A nanobody against V-type ATP synthase subunit F

Let us begin with a phenylalanine. It sits in a loop of our target, V-type ATP synthase subunit F from Bacillota, and the side chains of a nanobody gather around it. Every structure and binding outcome here is a computational estimate, and none has been measured.

Here is the target: MPKYKIAVIGDKDSILGFKTIGVDTYPVTSSEEALAVLKKLAASDCGVIFLTEELAGELEDVVNELNKRFLPAVVLIPNSKGTLGIGIDQIKKNVEKAIGADILFRKEG

And here is the starting binder: QLQLVESGGGLVQAGGSMRLSCAASRNVTFAVMGWHRQAPGKQRELVAKIGINGIYYADSVKGRFTISRDNTKNTVYLQMNSLKVEDTAVYYCAALAFEDMQPYWGQGTQVTVSS

Numbering runs sequentially along each chain, without an antibody scheme. Our phenylalanine is target Phe70, surrounded by binder Val32 in CDR1, Lys49 in CDR2, Ala94 in CDR3, and framework residues His36 and Leu46. Every swap is made in the binder, on the running best.

In the first trial, grafting Asp100→Trp onto the starting design is predicted to loosen its grip greatly. This CDR3 aspartate only grazes target Lys3, yet with tryptophan the binder cannot be placed reliably. So faint a contact does not explain the loss.

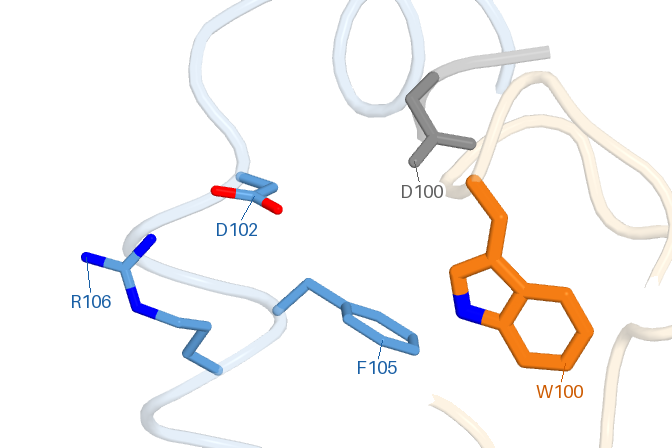
Asp100→Trp is shown with the old side chain gray, the new one orange, and target Asp102, Phe105 and Arg106 blue. In every panel, a dashed line is a polar contact in that particular model; the description keeps to bonds found in a majority of the models.

Bearing Glu99→Asp, Gln102→Arg and Pro103→Leu in CDR3, the binder is expected to bind far more strongly. Arg102 hydrogen-bonds to the backbone of target Met1, which glutamine only brushed. Leu103 keeps proline's contact with target Tyr4 and adds Phe70, while the shorter Asp99 eases away from target Asp102. The added contacts plausibly help, though no swap is isolated. All three enter the running best.

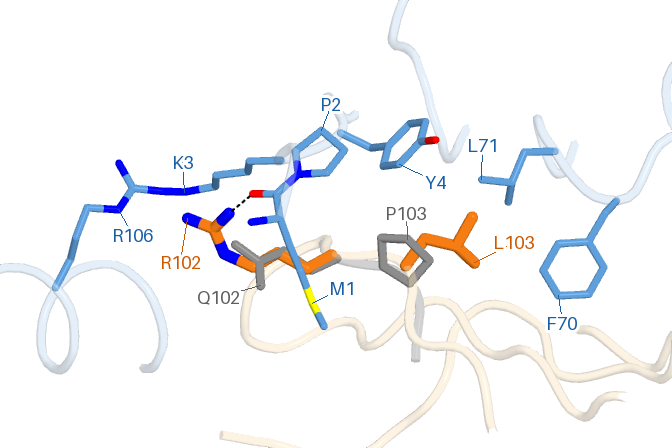
Pro103→Leu and Gln102→Arg appear with target Met1, Lys3, Tyr4 and Phe70.

Adding Lys49→Tyr and Tyr56→Gly in CDR2 should make binding far weaker. Lys49 had hydrogen-bonded to the target backbone at Asn67, Arg69 and Phe70, and Tyr56 had rested against target Lys68. With both replaced, no dependable complex emerges.

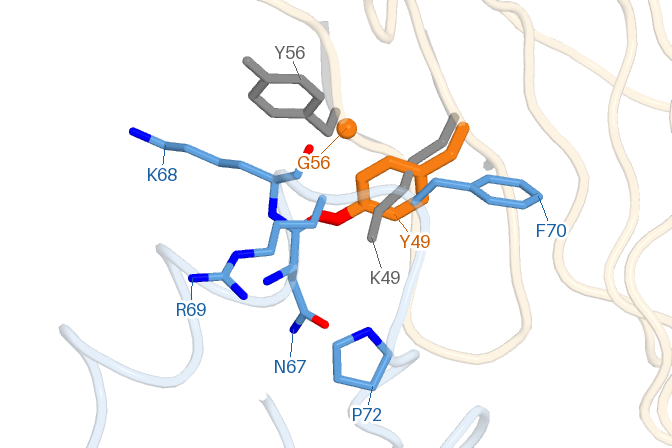
Lys49→Tyr and Tyr56→Gly appear with target Asn67, Lys68, Arg69 and Phe70.

Where Val32→Tyr is made, predicted affinity is roughly preserved. Tyrosine keeps valine's contact with target Phe70 and hydrogen-bonds to the backbone there and at Gly47. But binder Leu96 loses target Leu71, so gains and losses may cancel. Valine stays.

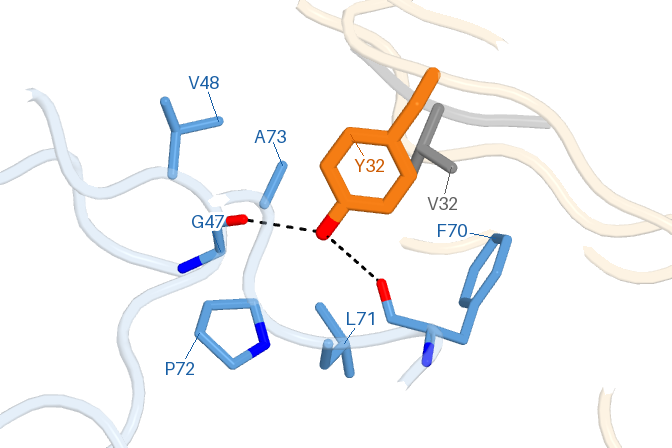
Val32→Tyr is drawn with target Gly47, Phe70, Leu71 and Ala73.

What is modeled next is Met101→Trp in CDR3, and it appears to impair binding severely. The backbone hydrogen bond to target Tyr4 survives, but packing shifts from Tyr4 to Val48, and binder Phe98 loses target Ile6 and Ala98. The rigid ring may disturb a space that flexible methionine fits.

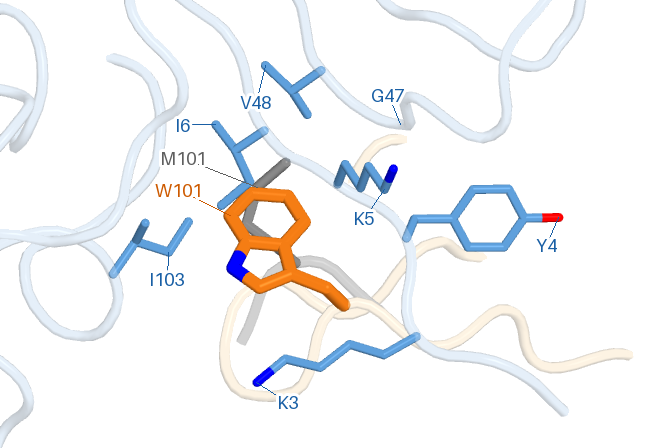
Met101→Trp is drawn with target Lys3, Tyr4, Ile6 and Val48.

Grafting Lys49→Gln, Asp100→Lys and Leu103→Gln onto the running best loosens its predicted grip drastically. The binder has no trustworthy placement. Giving up the lysine that bonds to the target backbone, or the leucine against target Tyr4 and Phe70, could be responsible.

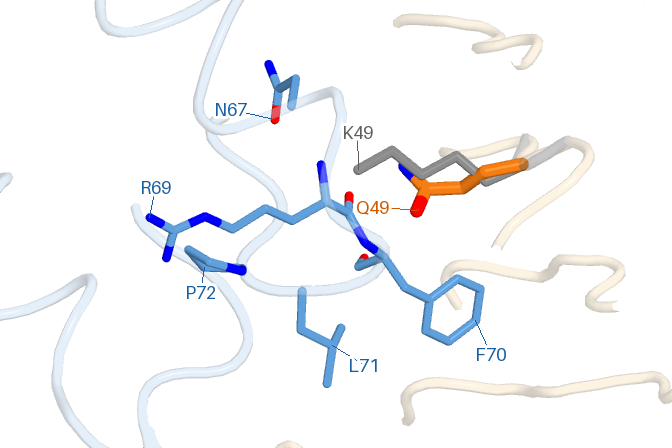
Lys49→Gln is laid onto the earlier design's pose, beside target Asn67, Arg69 and Phe70.

Bearing Gly54→Leu and Asp99→Gln, the binder is predicted to bind more strongly. In CDR2, where glycine had no lasting contact, Leu54 lies against Val74 and Leu76 on a target strand. Position 99 still only skims target Ala98. The hydrophobic packing is the likelier explanation, but the swaps arrive together, and both are carried forward.

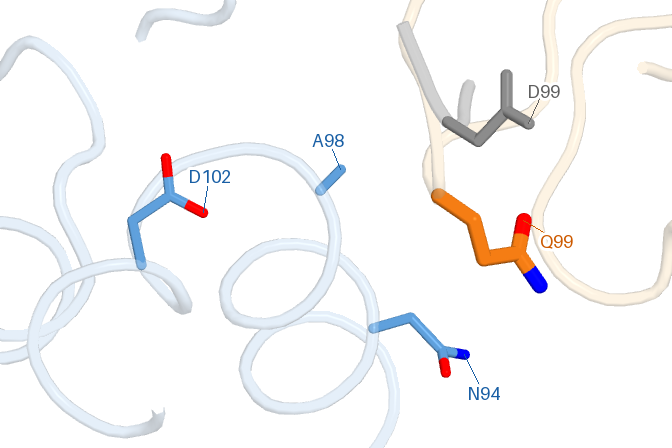
Asp99→Gln appears with target Asn94, Ala98 and Asp102.

Adding Val32→His, Asn53→Trp and Met101→Val should make binding much weaker. His32 gains a hydrogen bond to the backbone of target Phe70, but Trp53 in CDR2 loses asparagine's bond to the backbone of target Leu76. The shorter Val101 no longer reaches target Gly47 and Val48. Either loss could matter.

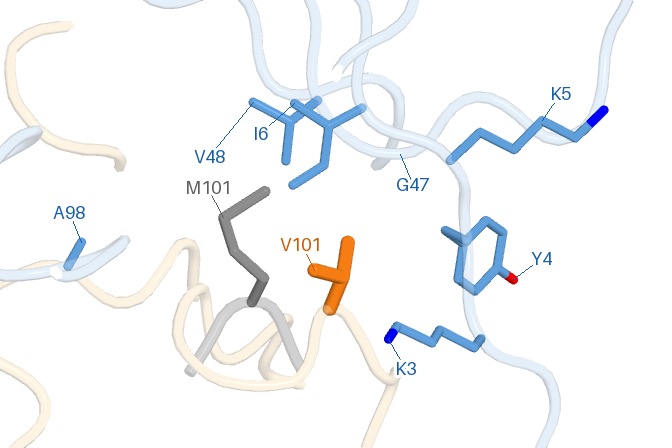
Met101→Val appears with target Tyr4, Ile6, Gly47 and Val48.

Where Ile55→Ala, Tyr56→Leu and Ala94→Trp are made, computed affinity falls steeply. Position 55 in CDR2 loses its backbone hydrogen bond to target Asn67, while Leu56 keeps tyrosine's partners. Trp94 still touches target Phe70, but binder Val32 and Leu46 no longer do, which suggests crowding.

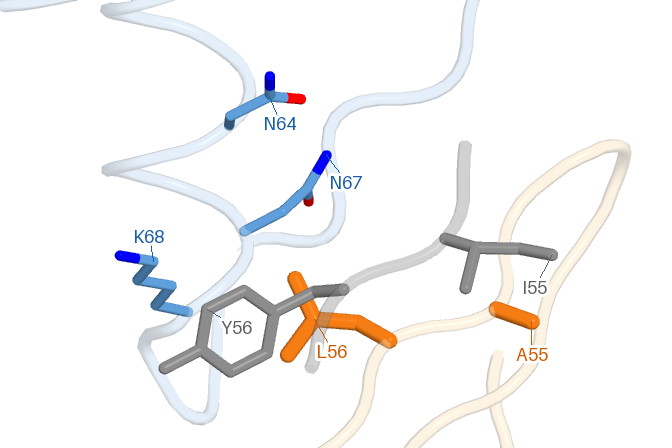
Tyr56→Leu and Ile55→Ala are drawn with target Asn64, Asn67 and Lys68.

The next trial models Val32→Leu with Asn53→Ser, and the pair appears to impair binding. Leu32 keeps valine's partners. Serine, perhaps too short, drops the hydrogen bond to target Leu76, and neighboring binder residues Ile52 and Leu54 lose their hold on that strand.

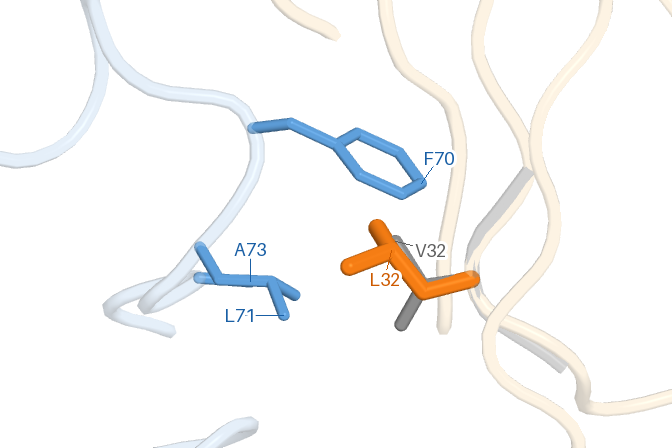
Val32→Leu appears with target Phe70, Leu71 and Ala73, the old binder laid onto the new pose.

Grafting Leu54→Tyr, Leu96→Ser and Arg102→Pro onto the running best is expected to loosen its grip severely. The leucines had supplied packing, including Leu96 in CDR3 against target Tyr4 and Leu71, and the arginine had bonded to target Met1. No reliable complex is found, and we cannot divide the blame.

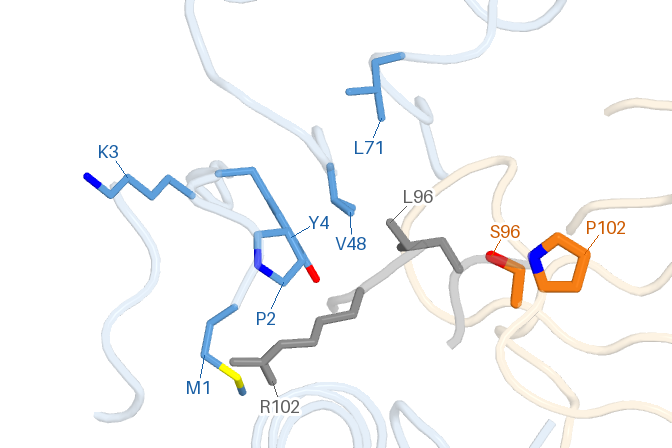
Leu96→Ser and Arg102→Pro appear with target Met1, Lys3, Tyr4 and Leu71.

Bearing Leu54→Val and Met101→Trp, the binder is computed to bind far less strongly. Val54 trades target Val74 and Leu76 for Asn67 and Val75. Trp101 lacks methionine's contacts with target Gly47 and Val48, and binder Phe98 loses Val48 too, again suggesting that tryptophan fits poorly.

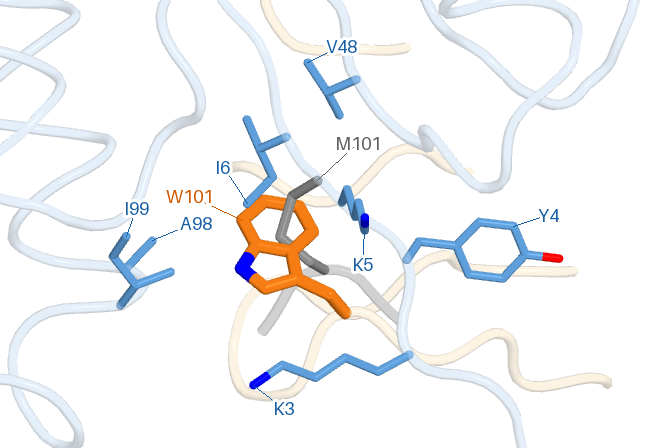
Met101→Trp is shown with target Tyr4, Ile6, Val48 and Ala98.

Adding Gln99→Glu and Leu103→Glu should make binding weaker. Glu103 gains a hydrogen bond to target Tyr4, but brings charge against the nonpolar Phe70 and Leu71. Glu99 now meets target Asp102, another acid. Partly buried charge and repulsion are both plausible costs.

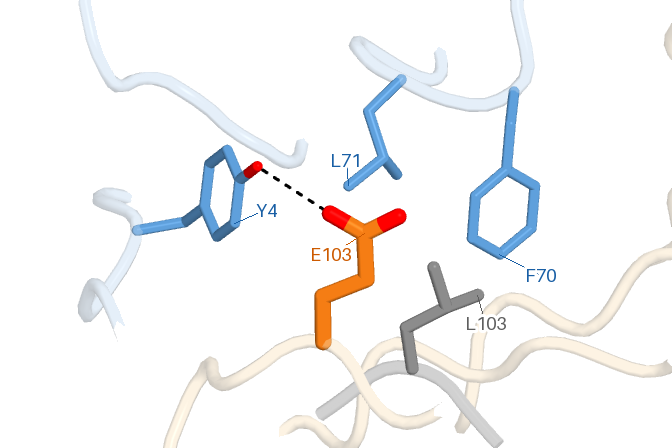
Leu103→Glu is shown with target Tyr4, Phe70 and Leu71.

Where Val32→Tyr is made on the present running best, predicted affinity slips. This time tyrosine leaves target Phe70 and reaches Val48 and Val75, while binder Ile52, Asn53 and Leu54 lose strand contacts. The same swap was neutral earlier, so its effect seems to depend on its surroundings, which now include Leu54.

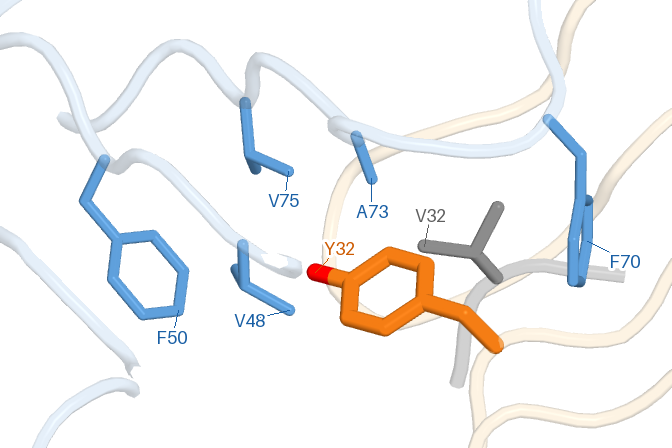
Val32→Tyr appears with target Val48, Phe70, Ala73 and Val75.

What is modeled in this trial is Lys49→Leu with Arg102→Met, and it appears to impair binding greatly. Neither new side chain can donate hydrogen bonds, as lysine did around target Asn67 and arginine may have at target Met1. That may be why the binder finds no convincing position.

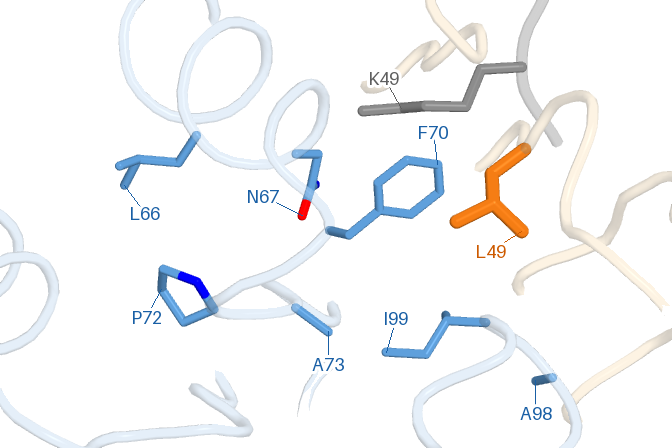
Lys49→Leu is drawn with target Leu66, Asn67, Phe70 and Pro72.

Grafting Lys49→Val alone onto the running best loosens its predicted grip sharply. Again there is no dependable complex, and here a single swap is responsible. We can infer that lysine's long reach and charged tip, well suited to the backbone oxygens of target Asn67 and Arg69, help anchor the binder.

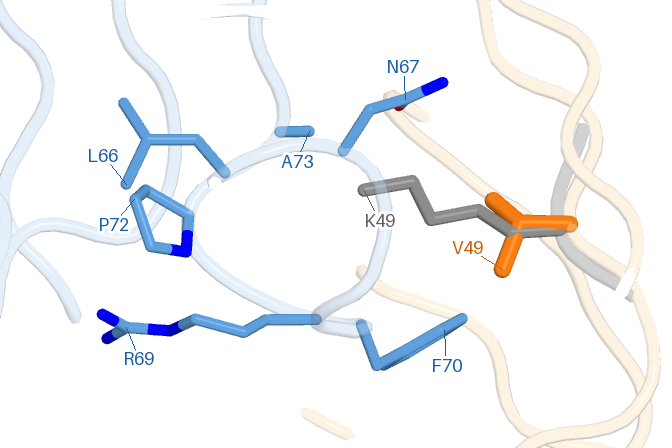
Lys49→Val is laid onto the earlier design's pose, beside target Asn67, Arg69 and Phe70.

Bearing Leu54→Trp and Tyr56→Phe, the binder is expected to bind less strongly. Phe56 keeps tyrosine's contacts with target Asn67 and Lys68. Trp54 shifts from target Val74 and Leu76 to Ala73 and Val75, and binder Asn53 loses its hydrogen bond to Leu76, perhaps displaced by the larger ring.

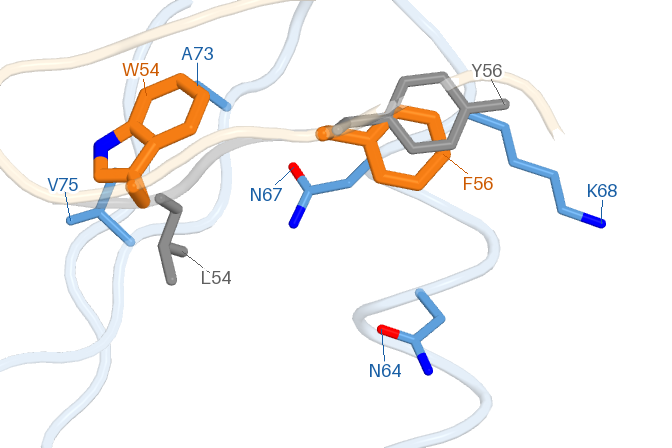
Leu54→Trp and Tyr56→Phe appear with target Asn67, Lys68, Ala73 and Val75, the old binder laid onto the new pose.

Adding Val28→Tyr in CDR1 should make binding tighter. Neither residue holds a steady contact with the target, so the contacts offer no direct explanation. Elsewhere, binder Lys49 regains its bond to the backbone of target Phe70 and binder Phe98 picks up target Ile6, while some other packing is lost. The swap joins the running best.

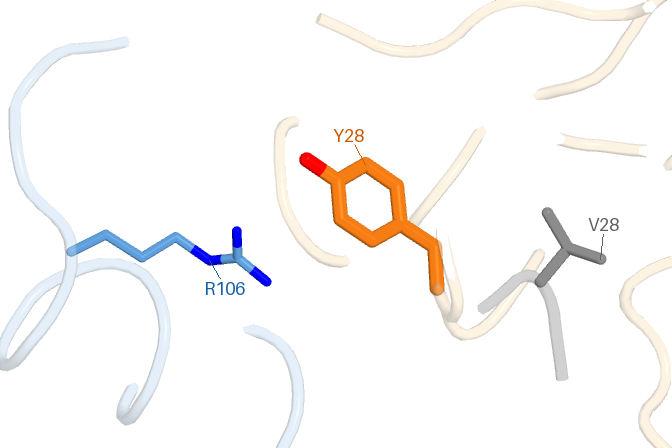
Val28→Tyr appears with target Arg106, the old binder laid onto the new pose.

That design is the best overall. It differs from the start by Val28→Tyr, Gly54→Leu, Glu99→Gln, Gln102→Arg and Pro103→Leu, and it is predicted to bind far better, with a confidently modeled interface.

Here is its sequence: QLQLVESGGGLVQAGGSMRLSCAASRNYTFAVMGWHRQAPGKQRELVAKIGINLIYYADSVKGRFTISRDNTKNTVYLQMNSLKVEDTAVYYCAALAFQDMRLYWGQGTQVTVSS

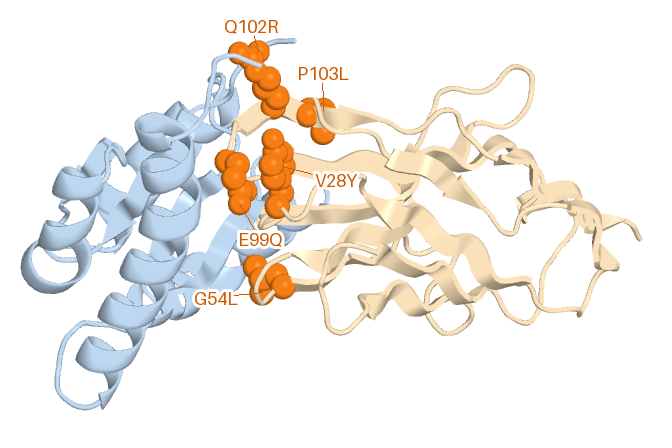
The whole final complex shows the target in pale blue and the binder in pale orange, with side chains that differ from the start as orange spheres.

So what does this target want? The predictions favor a binder that surrounds target Phe70 with Val32, His36, Leu46, Ala94 and Leu103, and offers Lys49 to the nearby target backbone. Along the target strand from Val74 to Leu76, they favor medium-sized aliphatic side chains at binder positions 52 and 54, with a hydrogen-bonding asparagine between them.

In CDR3, they favor aromatic Phe98 and flexible Met101 against the hydrophobic surface around target Ile6 and Val48, with Arg102 reaching target Met1. Single swaps support binder Lys49, Met101 and, for unclear reasons, Tyr28. The case for Asn53, Leu54, Arg102 and Leu103 rests on combined swaps.

The predictions argue against replacing binder Lys49, against tryptophan at 100 or 101, and, less directly, against acids at 99 and 103 together or large rings at 53, 54 and 94. On this surface, a bigger side chain often makes contacts of its own while its neighbors lose theirs.